The target was a SWIM-type domain-containing protein from Gammaproteobacteria.

Target sequence: MDEREYQQAREQLNQCPCTFEKAVLSSRCGCVHFQRLNIAEREAAACRSPIAQVRCTQLLHYFYKNAQFALKLSHLSQQLAHAKAMKLQCGGLTGLQAVLQSPQSVKPQVENIDGLITQALNTFDNLEQFPYQKIVKFINHYQVRSK

Starting nanobody, numbered sequentially along the chain: QVQLQESGGGLVMTGGSLRLSCAVSGRTLDYSFIAWFRQAPGKEREFVSGMLWDGGRTYSADSVKDRFTISRDKTKNTVYLQMNSLKPEDTAVYYCAAINPLRATSSDLEDAVKYWGQGTQVTVSS

Co-folded model of the target and the binder:
């Protein structure tokens, strides 16, 4: 299957792509809406909820906007785009979890992205009000290839 | 303040086609996800198909994705559901629904609905 045929098949078979695909396919984060797909022997992540997918997409946009200077996103290459995408997705979700956790109940892994976003919305009211200044520190320091 | 009015329901033979319309009026700028649900007698209401008003991304339940197509006409503020190859199990009341996905506190589609239409009956006979 050539690349054009693959991209067409991907669009047809994955109507609701997971915005945090790198996080869930690498098993660094989990989500109740995650569905693993194989399209021509390549992995893809789908989302079972269009509402969750729209929320995730806007959240990732805010991660990007607030991390632009810290990650030097205006000068990315394709290889650096993968590492930067891992920081944005995994570091962003880890940072969001950290700002919501009490010191006595620290979880090292984001186990349910959708539940996390719902909790954050209940705490901060809307996506615009999330504490991105704190979250960006986790994005910037997220270790993609540590050890 | 958002009002949704469905039309186009009726009786149709198995294998036939029908097009439902949902006219959207009121203050709809924030309610950018428009969906169709259906409820058959004795069953829970279920998601059928939905779309984002801007960008045109569409979503359909697996049971209908090969037969039903959702679309919109921005000039008429109307969302359509084209239903082809209809089966008796498609018999239901079809509801139009409006969601603000960025303000929803639930990712469950039905729980996220803020405004419902009155419903339109679709009956598919053998």
């Amino acid at each position: 299957m050539d690349e054009r045929e693959y991209q067409q098949a991907r669009e047809q078979l994955n109507q609701c792509p997971c915005t945090f695909e790198k996080a869930v396919l690498s098993s660094r984060c989990g989500c109740v809406h995650f569905q693993r797909l194989n399209i021509a022997e390549r992995e893809a992540a789908a989302c079972r909820s269009p509402i969750a997918q729209v929320r995730c997409t806007q959240l990732l946009h805010y991660f990007y906007k607030n991390a632009q200077f810290a990650l030097k996103l205006s000068h990315l290459s394709q290889q650096l785009a993968h590492a930067k995408a891992m920081k944005l997705q995994c570091g962003g979700l880890t940072g969001l979890q950290a700002v919501l956790q009490s010191p006595q109940s620290v979880k090292p892994q984001v186990e349910n992205i959708d539940g996390l976003i719902t909790q954050a919305l209940n705490t901060f009211d809307n996506l615009e009000q999330f504490p991105y200044q704190k979250i960006v520190k986790f994005i910037n320091h997220y270790q993609v290839r540590s050890k | 303040q958002v009002q949704l009015q469905e039309s186009g329901g009726g009786l149709v033979m198995t294998g036939g086609s029908l097009r439902l319309s949902c006219a959207v009026s009121g203050r709809t700028l924030d309610y950018s996800f428009i969906a169709w649900f259906r409820q058959a007698p004795g069953k829970e209401r279920e998601f059928v198909s939905g779309m984002l008003w801007d960008g045109g991304r569409t979503y359909s339940a697996d049971s209908v994705k090969d037969r039903f197509t959702i679309s919109r006409d921005k000039t008429k503020n109307t969302v359509y559901l084209q239903m082809n190859s209809l089966k008796p199990e498609d018999t239901a009341v079809y509801y139009c629904a409006a969601i603000n996905p960025l303000r929803a506190t639930s990712s469950d589609l039905e729980d996220a609905v803020k405004y419902w239409g009155q419903g339109t009956q679709v009956t598919v006979s053998s």

Every structure and binding effect described here was predicted by computation, and none was measured.

The first variant, L109M in the nanobody's CDR3, was predicted to boost binding over the starting design. Methionine lay against the target's Pro50 and Ile51 just as leucine had, and its flexible chain may have fitted this nonpolar patch more easily. Elsewhere, the binder's Phe33 traded target Pro50 for Val54, its Tyr59 also reached Val54, and its Leu102 gained a backbone-to-backbone hydrogen bond with target Leu127. This variant became the reference, the design against which new mutations were made and judged.

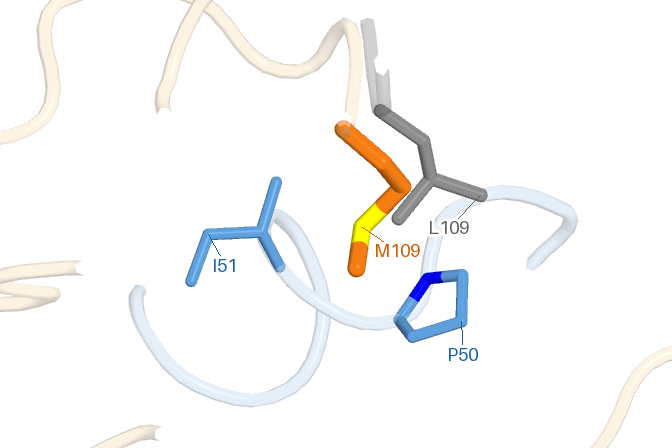
L109M beside target Pro50 and Ile51, with the old side chain in gray, the new one in orange and target residues in blue. In every panel, a dashed line is a polar contact in that particular model; the text counts only contacts that most of the models share.

With S107Q in CDR3, the modelled interface deteriorated sharply. Serine had hydrogen-bonded to the target's His33 and Asp114, rested against Ala52 and made a backbone hydrogen bond to Ser49. Glutamine kept only His33 as a partner, and the binder's bond to target Leu127 disappeared too. The longer side chain probably could not fit where a small hydroxyl group had served.

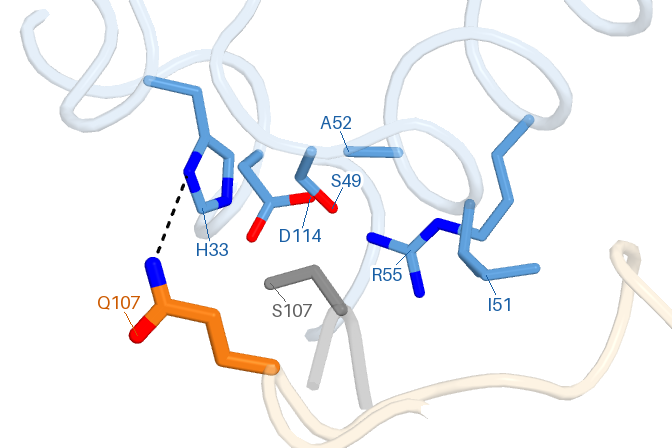
S107Q with target His33, Ser49, Ala52 and Asp114.

Y59R, in CDR2, was expected to reduce affinity greatly. Tyrosine had covered the target's Cys16, Pro50, Gln53 and Val54 while hydrogen-bonding to Gln53. The arginine variant could not be placed reliably on the target, so its contacts are unknown, but a flexible, charged chain is a plausible misfit for a surface that suited a flat ring.

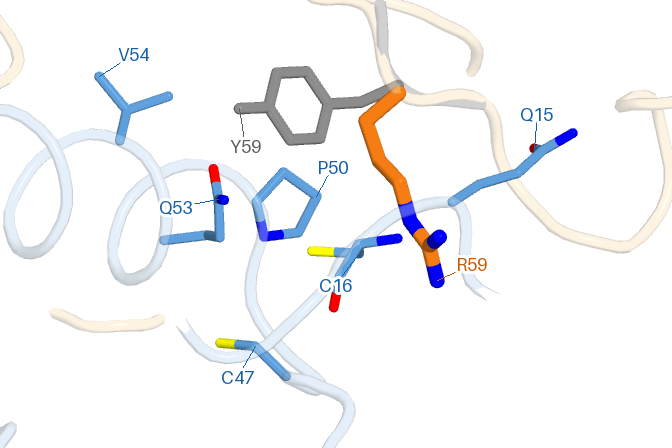
Y59R laid onto the reference pose, near target Cys16, Pro50, Gln53 and Val54.

Lysine at the same position, Y59K, was also predicted to bind far worse. Of tyrosine's target partners it retained only Pro50, and the binder's backbone hydrogen bonds to Ser49 and Leu127 were lost as well. Both substitutions suggested that this site needed the ring's broad surface, its hydroxyl, or both.

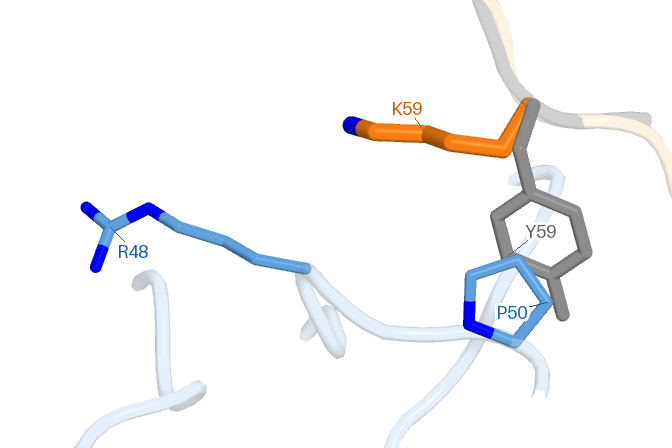
Y59K near target Arg48 and Pro50, with the old binder laid onto the new pose.

The predicted effect of L102Y, in CDR3, was positive. Tyrosine preserved leucine's contacts with the target's Gln58 and Leu127, including the backbone bond, and extended to Val54. The binder's Ala112 also came into contact with target Ile51. The larger ring appeared to cover more of this partly polar, partly nonpolar surface, and the variant became the reference.

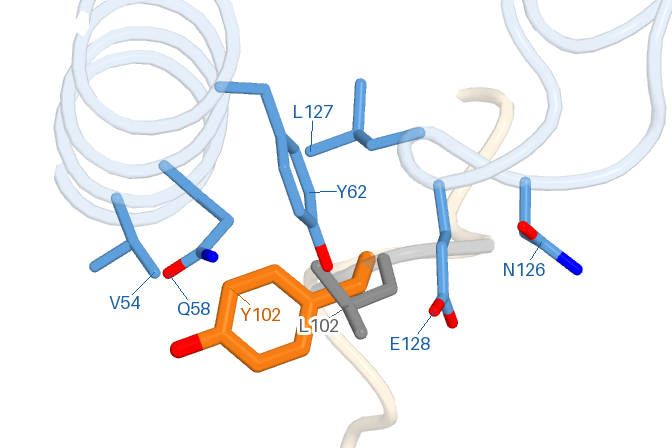
L102Y among target Val54, Gln58, Tyr62 and Leu127.

Next door, P101I left predicted binding essentially unchanged. Isoleucine kept proline's contact with target Val54 and added Gln58. The binder's Tyr102 gained a hydrogen bond to Gln58 and a contact with Tyr62 but let go of Val54, while its framework residue Phe47 lost target Pro50. Gains and losses seemed to cancel, and the mutation was not kept.

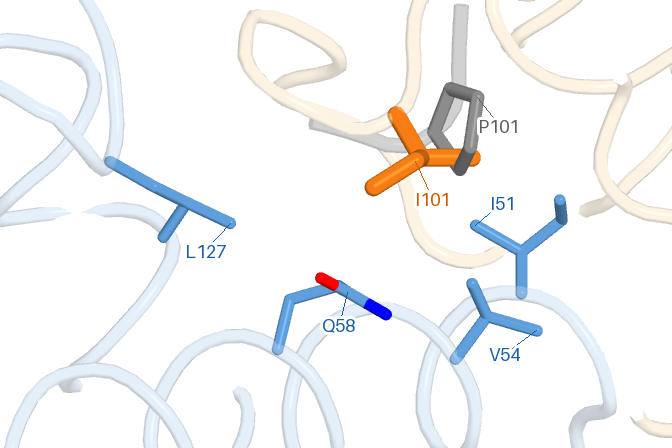
P101I with target Ile51, Val54, Gln58 and Leu127.

L52F in CDR2 was predicted to diminish binding substantially. Phenylalanine touched target Val54 as leucine had, but the damage appeared elsewhere: the binder's Arg57 lost Pro17, Tyr102 lost its backbone bond to Leu127, and Arg103 lost Asn126. A bulky, rigid ring may have nudged the nanobody away from these target loops.

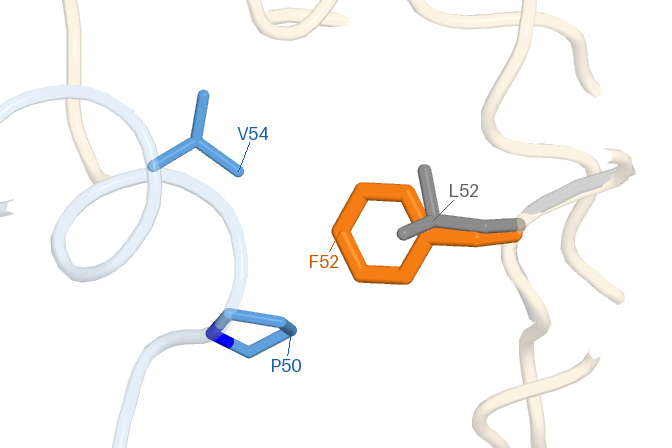
L52F near target Pro50 and Val54, with the old binder laid onto the new pose.

Combining L52S and Y59V in CDR2 with S106Y in CDR3 had a strongly negative predicted effect. The variant shrank two side chains that had met target Val54 and enlarged a serine that had only grazed Ile51 and Arg55. No dependable binding arrangement emerged. Losing Tyr59 was a likely contributor, given the earlier substitutions, but the three effects could not be separated.

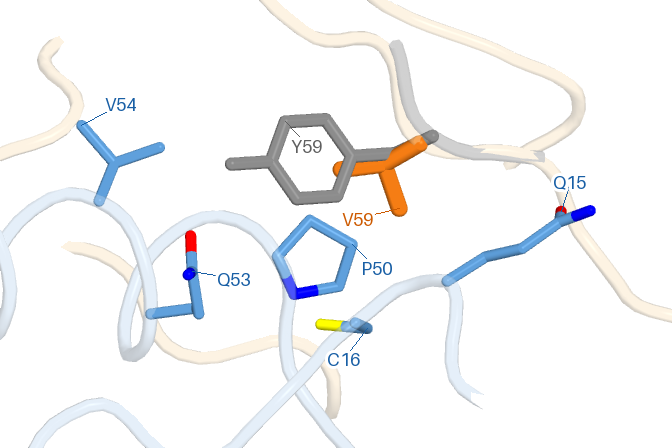
Y59V laid onto the reference pose, near target Cys16, Pro50, Gln53 and Val54.

A variant carrying Y59V, Y102G and R103K was likewise expected to reduce affinity severely. It removed both tyrosine rings that flanked target Val54 and altered the CDR3 arginine lying against Asn126. Its position on the target was uncertain. The loss of so much aromatic surface offered a reasonable explanation, though no single mutation could be blamed.

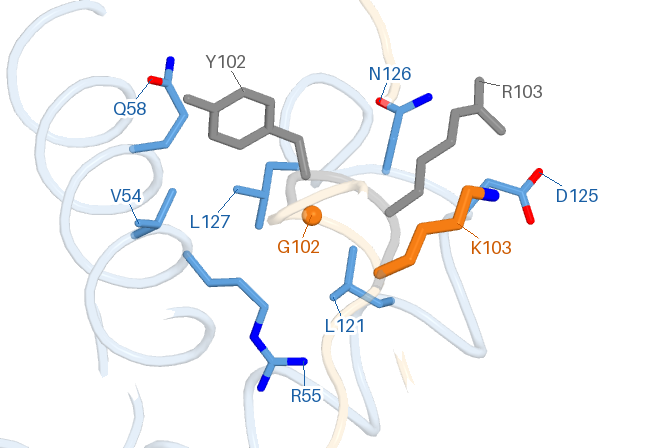
Y102G and R103K laid onto the reference pose, near target Val54, Gln58, Asn126 and Leu127.

A112W in CDR3 made the modelled interface much poorer. Alanine had touched target Ile51, whereas the tryptophan variant yielded no trustworthy complex. Ile51 was already surrounded by the binder's Phe33, Ile99 and Met109, so there may have been no room for a large ring.

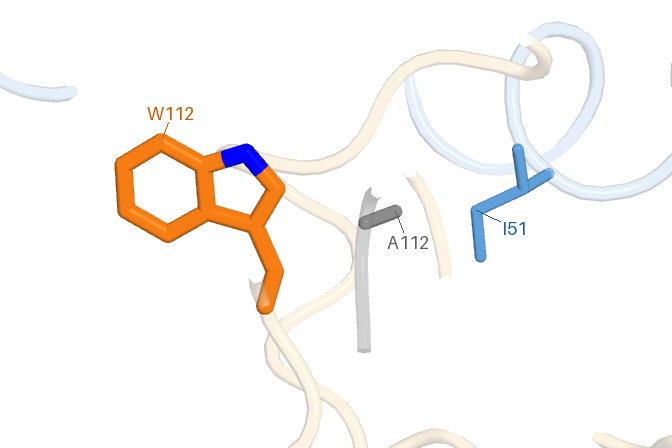
A112W next to target Ile51.

Together, F33Y in CDR1 and P101K and S107R in CDR3 were predicted to bind far worse than the reference. They brought a hydroxyl and a charge to positions facing the target's nonpolar Ile51 and Val54, and replaced the hydrogen-bonding serine with a long arginine. The variant's placement was too uncertain to read contacts from. The arginine was suspect in light of S107Q, but it was not tested alone.

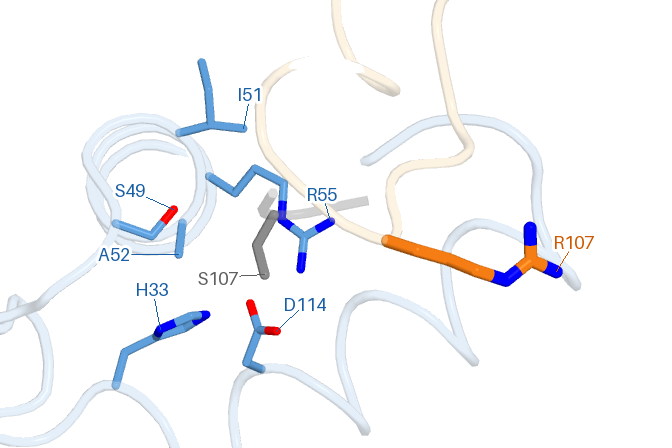
S107R laid onto the reference pose, near target His33, Ser49, Ala52 and Asp114.

For R57G in CDR2, the predicted effect was large and negative. Arginine had rested against target Pro17, while glycine made no lasting contact. In CDR3, Tyr102 lost its backbone bond to target Leu127 and Ala112 lost Ile51. The arginine may have braced the whole arrangement, or glycine may have made CDR2 too flexible.

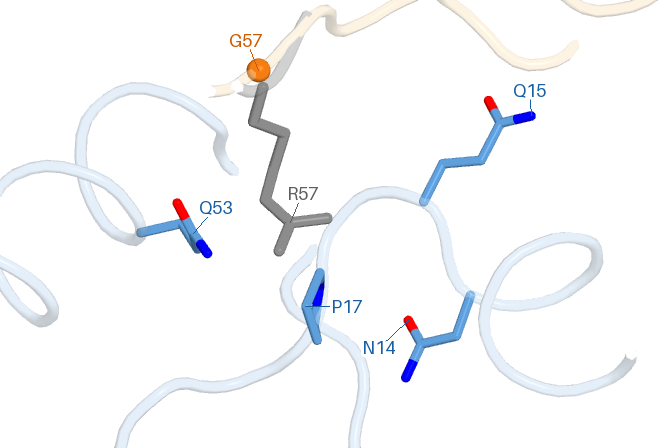
R57G near target Asn14, Gln15, Pro17 and Gln53.

M109P was expected to enhance affinity. Proline kept methionine's contact with target Ile51 but gave up Pro50, and the binder's Ser107 no longer pressed against His33, although their hydrogen bond remained. These contacts did not explain the gain. One possibility is that proline stiffened CDR3 in a suitable shape. The variant became the reference.

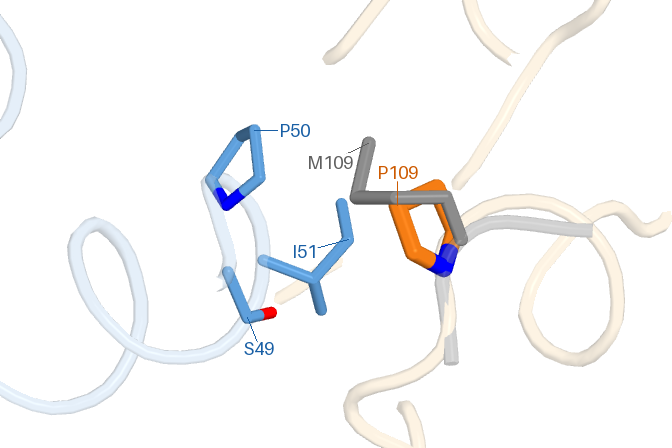
M109P beside target Ser49, Pro50 and Ile51.

The neighbouring mutation E110L made no appreciable difference to predicted binding. Neither glutamate nor leucine held a contact with the target, so exchanging a charge for a nonpolar group presumably had little to act on. The reference stayed the same.

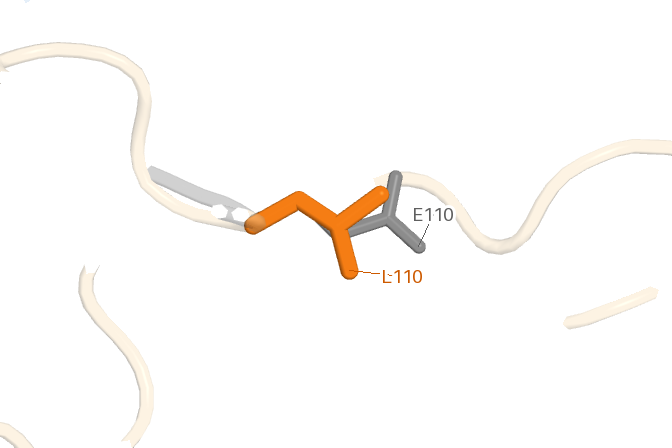
E110L, with no target residue close enough to be drawn.

When L52K, P101I and R103T were introduced together, the modelled interface improved. Lys52 and Ile101 both maintained their predecessors' contact with target Val54, lysine presumably through the hydrocarbon part of its chain. Thr103 stayed against Asn126 but lacked the salt bridge that arginine had made with target Asp125 in the reference. The binder's Thr105 gained a backbone hydrogen bond to target Thr118, while Tyr102 lost Val54. P101I had been neutral in an earlier background, but that did not establish which mutation helped here. All three were carried into the new reference.

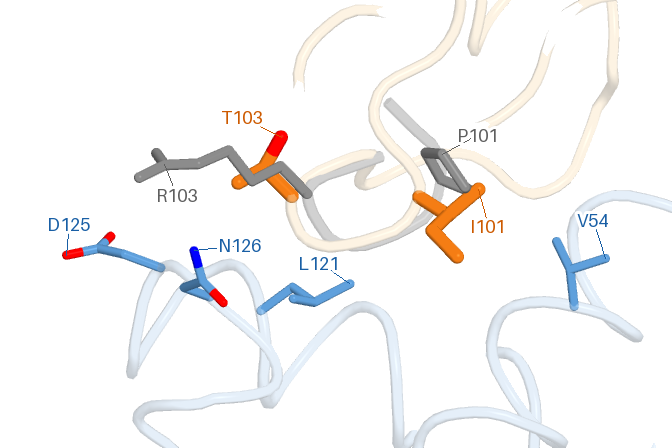
R103T and P101I with target Val54, Leu121, Asp125 and Asn126.

T105P in CDR3 was predicted to diminish binding markedly. The backbone hydrogen bond to target Thr118 vanished, and proline merely brushed Arg55 and Thr118. Proline lacks a backbone NH and restricts the chain's geometry, so it may have distorted this stretch of the loop.

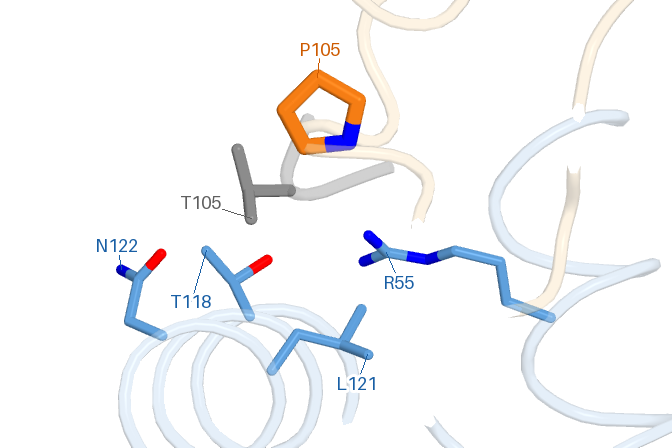
T105P near target Arg55, Thr118, Leu121 and Asn122.

With T105S, the predicted effect was neutral. Serine also lacked the bond to Thr118 and made only glancing contact with the target's Arg55, Thr118, Leu121 and Asn122. That bond therefore seemed dispensable, which made backbone constraint the likelier reason for proline's penalty. Threonine was retained.

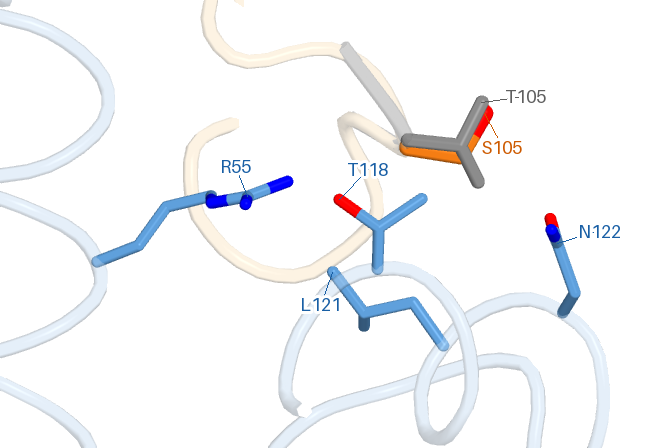
T105S near target Arg55, Thr118, Leu121 and Asn122.

The best design overall carried L52K, P101I, L102Y, R103T and L109P, the last reached by way of methionine. It was predicted to bind far better than the starting nanobody, and its interface was modelled with confidence.

Final sequence: QVQLQESGGGLVMTGGSLRLSCAVSGRTLDYSFIAWFRQAPGKEREFVSGMKWDGGRTYSADSVKDRFTISRDKTKNTVYLQMNSLKPEDTAVYYCAAINIYTATSSDPEDAVKYWGQGTQVTVSS

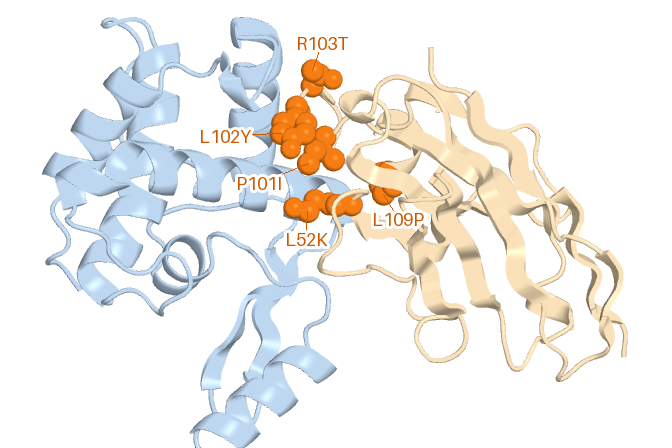
The final complex, with the target in pale blue, the binder in pale orange and side chains that differ from the start as orange spheres.

The predictions favored a binder that covered the target's helical patch of Pro50, Ile51 and Val54 with closely fitting, mostly nonpolar side chains. In the nanobody, Phe33, Phe47, Ile99, Ile101, Pro109 and Ala112 supplied this surface, with proline or isoleucine serving equally at 101 and a flexible leucine or lysine accepted at 52. Tyrosine was preferred at 59, where it spanned target Cys16, Pro50 and Val54 and hydrogen-bonded to Gln53, and at 102, against Gln58 and Leu127. Around this core, the models favored a small serine at 107 for hydrogen bonds to target His33, Asp114 and Ser49, arginine at 57 against Pro17, and a CDR3 backbone able to bond with Arg55 and Leu127.

The predictions argued against large rings at binder positions 52 and 112, a longer side chain at 107, positively charged replacements for Tyr59, glycine at 57 and proline at 105. Fit appeared to matter more than added bulk, and the exchange of glutamate for leucine at 110, away from the target, brought no predicted benefit.